# Reading a minibinder's interface with a pseudouridine synthase

A positively charged arginine projects from a helix into a site otherwise built from loops and strands. It belongs to the target, an Acinetobacter pseudouridine synthase RsuA/RluA-like domain-containing protein.

The target sequence, possibly a single domain: MFADRLVKKTYQAIAPYNPNLVFPLSVCLRMEKGEPFYTMQVTEGTANSHTEIEMLEHHQGWAKYQLYPSTGKQHQLRVHLNWLNIAIKYDPFYPEVIHKDPNDFSQPLQLLAHKIEFIDPITQQLLCFCSAYELTL

The starting 87-residue minibinder: GLFEFKNYVVAVERTRIKNKKGEFPLNMNFTVYPEEDYKLTDKELKKVKKLYKKQKKKTLKYQKKNGMPTDGDFVLHIIGMGSDYPQ

Backbone model:
Amino acid sequence: MFADRLVKKTYQAIAPYNPNLVFPLSVCLRMEKGEPFYTMQVTEGTANSHTEIEMLEHHQGWAKYQLYPSTGKQHQLRVHLNWLNIAIKYDPFYPEVIHKDPNDFSQPLQLLAHKIEFIDPITQQLLCFCSAYELTL
Amino acid sequence: GLFEFKNYVVAVERTRIKNKKGEFPLNMNFTVYPEEDYKLTDKELKKVKKLYKKQKKKTLKYQKKNGMPTDGDFVLHIIGMGSDYPQ
Repeated sequence: MFADRLVKKTYQAIAPYNPNLVFPLSVCLRMEKGEPFYTMQVTEGTANSHTEIEMLEHHQGWAKYQLYPSTGKQHQLRVHLNWLNIAIKYDPFYPEVIHKDPNDFSQPLQLLAHKIEFIDPITQQLLCFCSAYELTL
Repeated sequence: GLFEFKNYVVAVERTRIKNKKGEFPLNMNFTVYPEEDYKLTDKELKKVKKLYKKQKKKTLKYQKKNGMPTDGDFVLHIIGMGSDYPQ
């Protein structure tokens, strides 16, 4: 399967507006397994994760970001935004694990897989599978 | 919500995404995180699939009770079984 090598993925997230950050912004970090083991942490060393980030709009302290991961580490987008101190709205793992009631539907994670693009190796055509959905501020 | 087991954890995470009609269905990501290189047994796989179906049913029931659309995505990921890592 060649999807990861020839695939461009676009995500959207709602997270705090931070006027001290300048966009577009590139985040390159070394990510390793955290504590607890289902979380990830940033460590020193050679970067193994990379995300490009744009801010699309902001309103009343919140911003809508467009995210372009070029690597696929576990929780990469959540960890990268948390490292910038703009953790994704309603994230139950970052900055800290929150044990929510499984029957509480009121605070869904504000992260969306928006678009997947790749080149068909047979036709050389750029294919795009775009979500009809968008996050709303 | 989290369900913790001896050698793996299940996370059930929901997102609310505006559809083309301007409505907000719930997507459900059900992710199984095994410890290190632990592989779930057949019994454990049956258990997580049953739990997934139960959580999907609860999510659909909630949406129907509240007049919400039910056309969101329901996804089961078991880390280490041919899936990309969840972002």

The structures are modeled, so read every effect on binding as a prediction.

That arginine, R78, forms a salt bridge with binder E13. Binder Y33 nestles among target Y38, Q74, H75 and F93, while binder R14, T59 and Y62 gather around target F105. Each variant makes substitutions in the parent, the best binder so far.

## E13D + P86Q

What follows from a shorter acid in the second strand and a glutamine in the tail? The variant underperforms in silico. Binder D13 loses the salt bridge to target R78 and only grazes P92, probably for lack of reach. Binder residue 86 also loses its backbone hydrogen bond to target H75, so either substitution could be responsible.

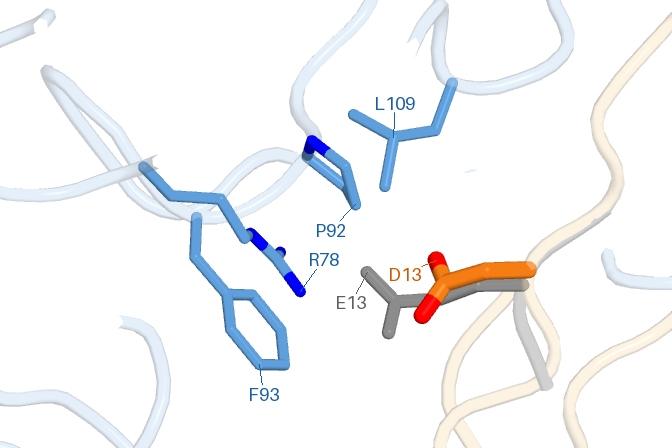
E13D beside target R78, P92, F93 and L109, with the old side chain gray, the new one orange and target residues blue. Each close-up shows one of several predicted models, with close polar atoms joined by dashes; a bond that most other predictions lack is treated as absent in the text.

## T59I + D84K

How does a more hydrophobic first helix combine with a charge reversal in the tail? The pair is predicted to weaken binding. Binder I59 still meets target F105, and binder K84 lies near target K9, where like charges may repel. Backbone hydrogen bonds to target H75, Y133 and E134 also disappear.

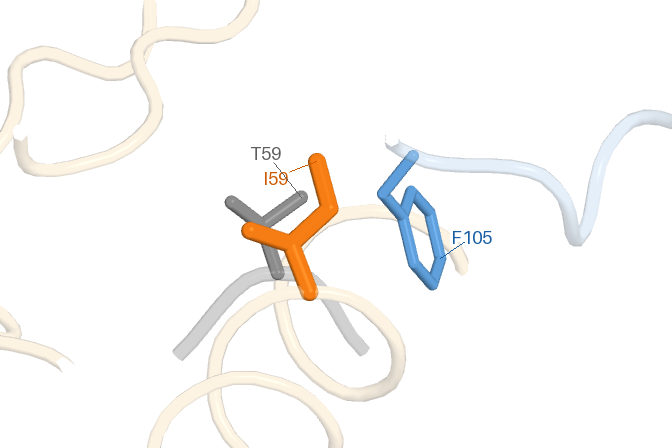
T59I next to target F105.

## A11L + F24D

What if the second strand gains bulk while a loop trades a ring for an acid? This variant underperforms the parent in silico. Binder L11 makes fuller contact with target F93, but binder D24 gives up target T136. The leucine may crowd its surroundings, or the loop may miss its hydrophobic ring.

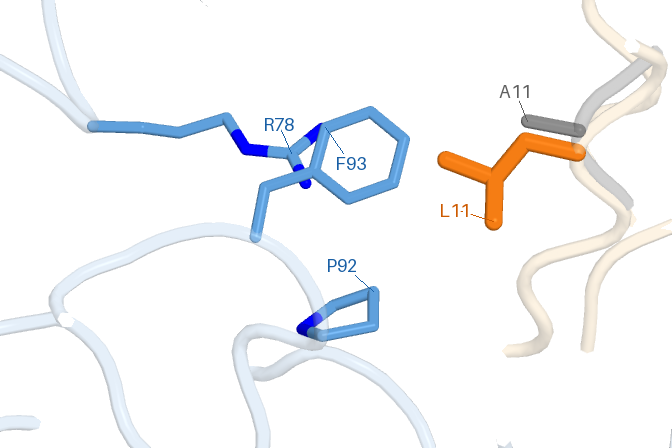
A11L near target R78, P92 and F93.

## F3Y + Y8D

Does it help to add a hydroxyl to the first strand and an acid to the second? Predicted binding weakens. Binder Y3 rests against target P102 as phenylalanine does, while binder D8 loses a faint contact with target F37. Aspartate generally suits strands poorly, which may matter more than these small changes.

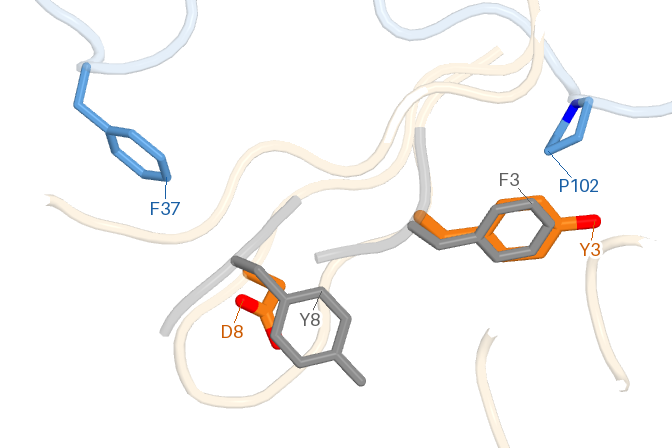
F3Y + Y8D with target F37 and P102.

## K58E + Q87L

What comes of reversing a charge in the first helix and ending the chain with leucine? The variant outperforms in silico and becomes the parent. Binder residue 87 moves from target Y11 and L77 to L109 and L111, plausibly a good hydrophobic match. Binder residue 58 still only skims target N103 and F105, though its contribution cannot be separated out.

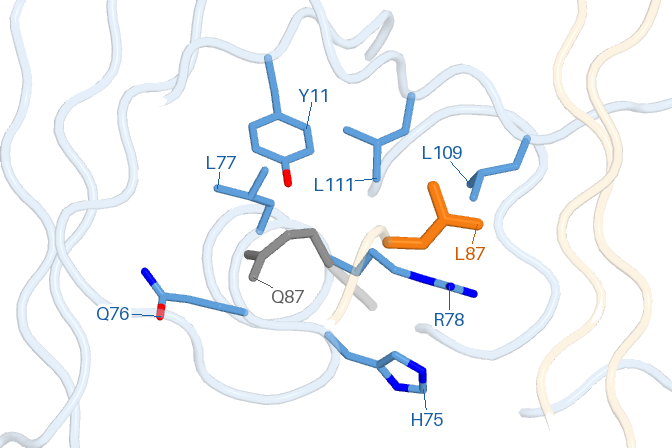
Q87L among target Y11, L77, L109 and L111.

## L2W + E35Y + L87E

How do two new aromatic rings and a terminal acid fare? They are predicted to weaken binding greatly, and the binder cannot be placed reliably. In the parent, first-strand L2 fits against target Y38, F93 and H99, and loop residue E35 meets target F37. Tryptophan may be too large, and glutamate may suit the target's leucine patch poorly.

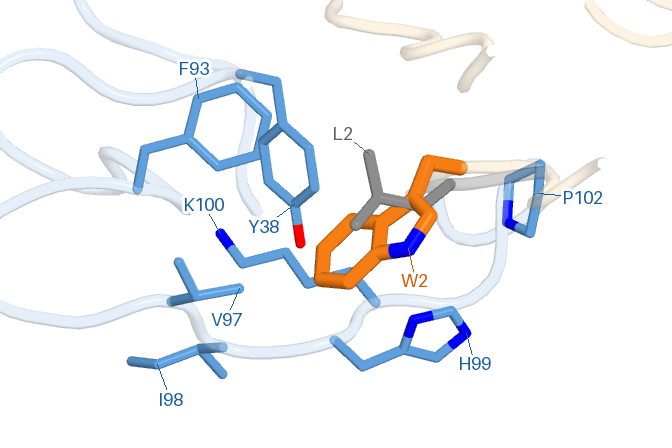
L2W with target Y38, F93 and H99.

## N19T + L26A

What happens with threonine in a loop and a trimmed side chain in the third strand? Predicted binding is about unchanged, and the parent stays. Binder T19 loosens its contact with target Y133, and binder A26 no longer reaches target F105. Backbone hydrogen bonds to target Y133 and E134 vanish too, suggesting that these contacts are dispensable here.

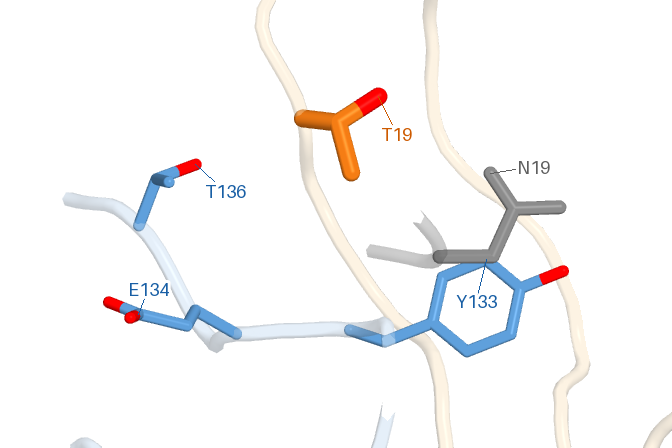
N19T near target Y133, E134 and T136, with the old binder laid onto the new pose.

## T15Q + T59V + Y85F

What is the effect of replacing three hydroxyl-bearing residues? The variant underperforms in silico. In the binder's second strand, Q15 adds a hydrogen bond to the target L111 backbone, while binder V59 stays against target F105. In the tail, F85 lets go of target K73 and Q74, a loss that may outweigh the new bond.

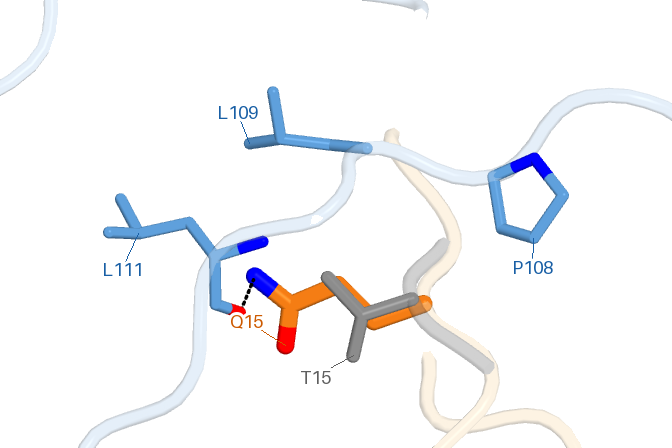
T15Q beside target P108, L109 and L111.

## E13N + K20N + T59W

What if two charged residues become asparagine and the first helix takes a tryptophan? Predicted binding falls sharply, with no dependable model of the complex. Neutral N13 cannot keep the binder's salt bridge to target R78, and binder W59 may crowd target F105. Replacing binder K20, which touches target A132 in the parent, could also contribute.

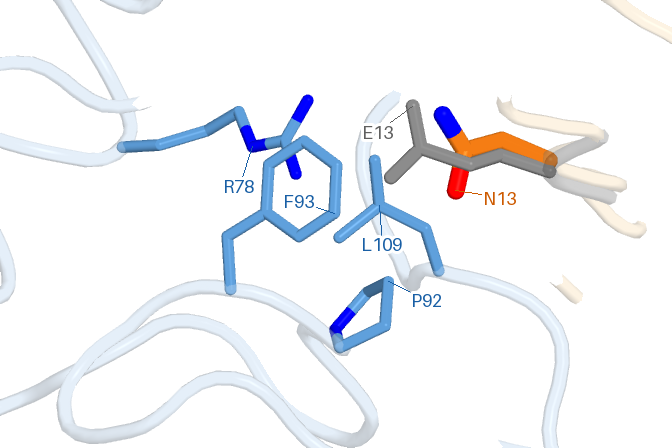
E13N with target R78, P92, F93 and L109.

## G1N + I17G + E58K

How does the binder respond to an initial asparagine, a loop glycine and the return of lysine 58? It roughly matches the parent in silico and is not carried forward. Binder N1 gains hydrogen bonds to the target backbone at I98 and K100, while binder G17 gives up close contact with target L112 and Y133. Gain and loss may cancel.

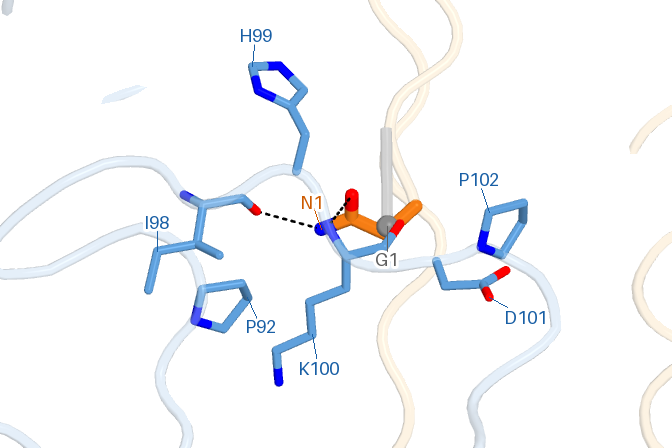
G1N near target I98, K100, D101 and P102.

## F3D + R14V + L87F

What do an acid in the first strand, valine in the second and a terminal ring achieve? The variant underperforms badly in silico. Binder D3 leaves target P102, and binder V14 cannot make arginine's hydrogen bond to that proline's backbone. Binder F87 keeps target L111 but exchanges L109 for Y11. Losing both holds on target P102 is one plausible cause.

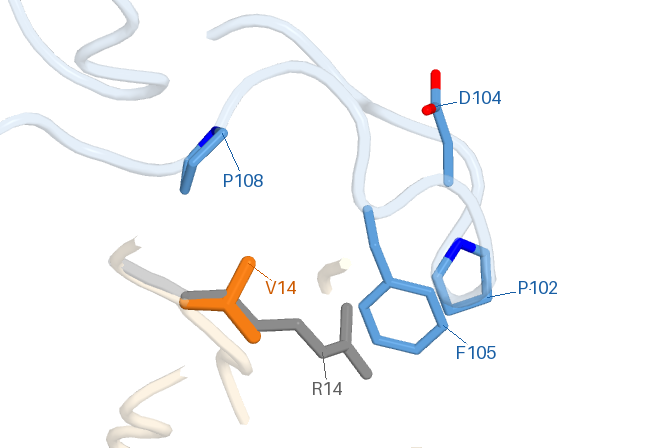
R14V with target P102, D104, F105 and P108.

## R14H + M28A + Y85F

How does histidine at 14 fare alongside a smaller third-strand residue and a tail phenylalanine? The combination is predicted to weaken binding. Binder H14 loses the hydrogen bond to target P102 but retains F105 and L109, and binder F85 keeps target K73 and Q74 this time. Binder residue 28 has no steady target contact either way, so alanine might act through the binder's own fold.

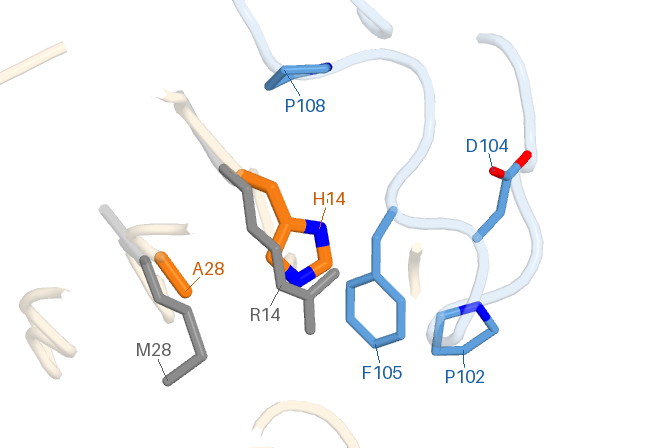
R14H + M28A with target P102, D104, F105 and P108.

## N19V + Y33L

What if a loop asparagine and a third-strand tyrosine both turn aliphatic? Binding is predicted to weaken greatly, and no trustworthy pose emerges. Leucine lacks both the ring that binder Y33 sets among the target's aromatics and the hydroxyl that can bond to target H75. Since binder position 19 tolerates threonine, Y33L is the likelier cause, though it is not tested alone.

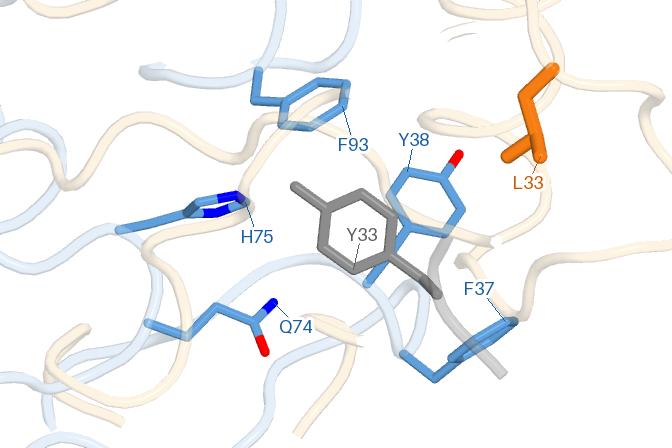
Y33L among target F37, Y38, Q74, H75 and F93, with the variant laid onto the earlier design's pose.

## R14H + I17V + E35K

How does histidine at 14 fare with a smaller branched residue and a charge reversal in the loops? This variant far outperforms in silico and becomes the parent. Binder H14 again loses the bond to target P102, binder V17 keeps target L112 and Y133, and binder K35 still lies against target F37.

The gains appear elsewhere: binder T15 hydrogen-bonds to the target backbone at L109 and L111, and the backbone of binder P86 bonds to target Y11. The binder may be seated better, but no single substitution can take the credit.

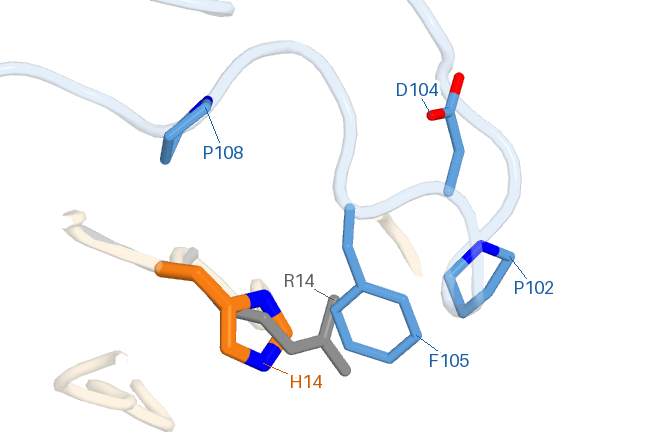
R14H beside target P102, D104, F105 and P108.

## K18Y + P34M

What results from a loop tyrosine and a methionine in place of a third-strand proline? Predicted binding is far weaker. Binder Y18 keeps its backbone bond to target E134 and adds contact with E134 and T136, while binder K20 leaves target A132. Binder residue 34 still just brushes target F37. These contacts do not explain so large a drop; perhaps the proline maintains the binder's local shape.

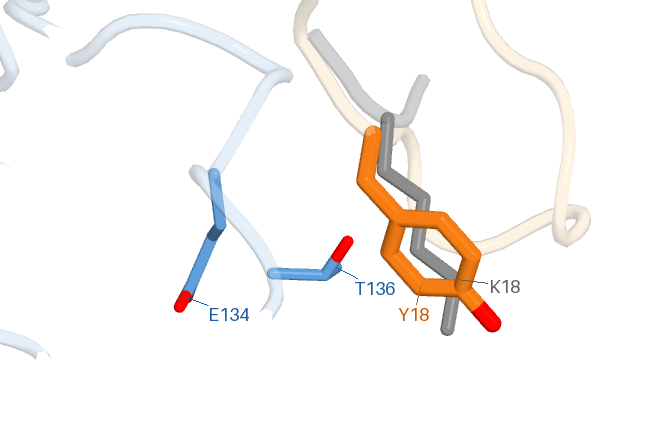
K18Y with target E134 and T136.

## G1Q + E58K + P86V

What if both ends of the chain change while the first helix regains its lysine? The variant underperforms in silico, despite several new contacts. Binder Q1 meets target P102, and binder K58 hydrogen-bonds to target P102 and N103. Binder V86 forms backbone bonds with target H75 and Q76, but its neighbor Y85 loses target K73 and Q74, so the rearranged tail may cost more than it gains.

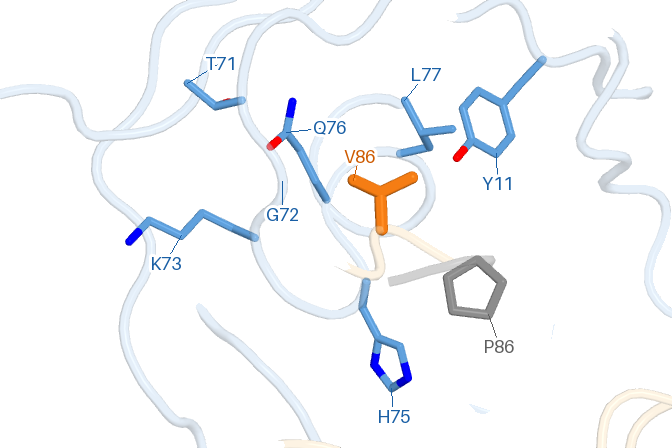
P86V near target Y11, G72, H75, Q76 and L77, with the old binder laid onto the new pose.

## G1Q + P86V

And what do those two substitutions do when binder E58 stays? They are predicted to weaken binding greatly. Binder Q1 and V86 make the same contacts as before, and binder Y85 again leaves target K73 and Q74. Only residue 58 distinguishes the two variants, so lysine appears to soften the loss, perhaps through its hydrogen bonds.

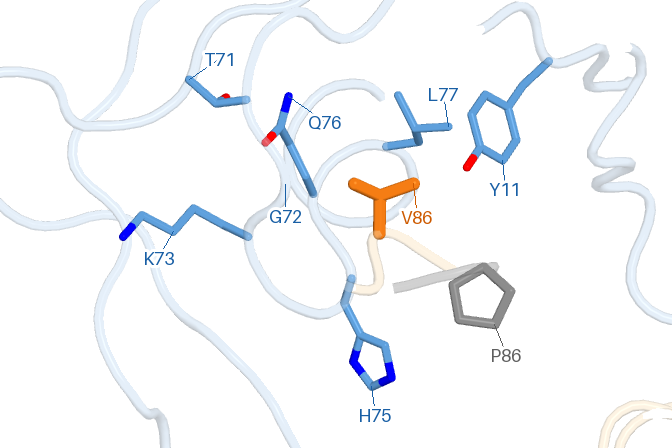
P86V with target Y11, K73, H75, Q76 and L77, the old binder overlaid on the new pose.

## What this target asks of a binder

The best design is the R14H + I17V + E35K variant, which inherits K58E + Q87L and far outperforms the starting binder in silico.

Its sequence: GLFEFKNYVVAVEHTRVKNKKGEFPLNMNFTVYPKEDYKLTDKELKKVKKLYKKQKKETLKYQKKNGMPTDGDFVLHIIGMGSDYPL

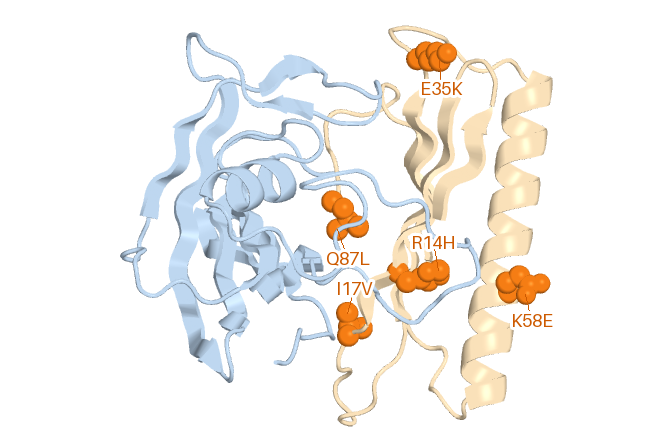
The final complex, with the target pale blue, the binder pale orange and side chains that differ from the start as orange spheres.

The predictions favor a binder strand running along target L109 to L111, with a long acid at 13 to reach target R78 and threonine at 15 to bond to the target backbone. They also favor tyrosine at 33 among target Y38, H75 and F93, leucine at 2 on the same patch, and phenylalanine at 3 against target P102.

Binder H14, T59 and Y62 cover target F105, with histidine favored in the company of binder V17 and K35. In the tail, the preferred arrangement sets Y85 against target K73 and Q74, keeps proline at 86, and places leucine at 87 against target L111.

Because the substitutions come in groups, the cautions are inferences. The predictions disfavor shortening or neutralizing binder E13, removing the ring at 33 or the prolines at 34 and 86, putting tryptophan at 2 or 59, and placing acids at 3 or 87. Added contacts alone do not ensure stronger predicted binding, so check what each one displaces.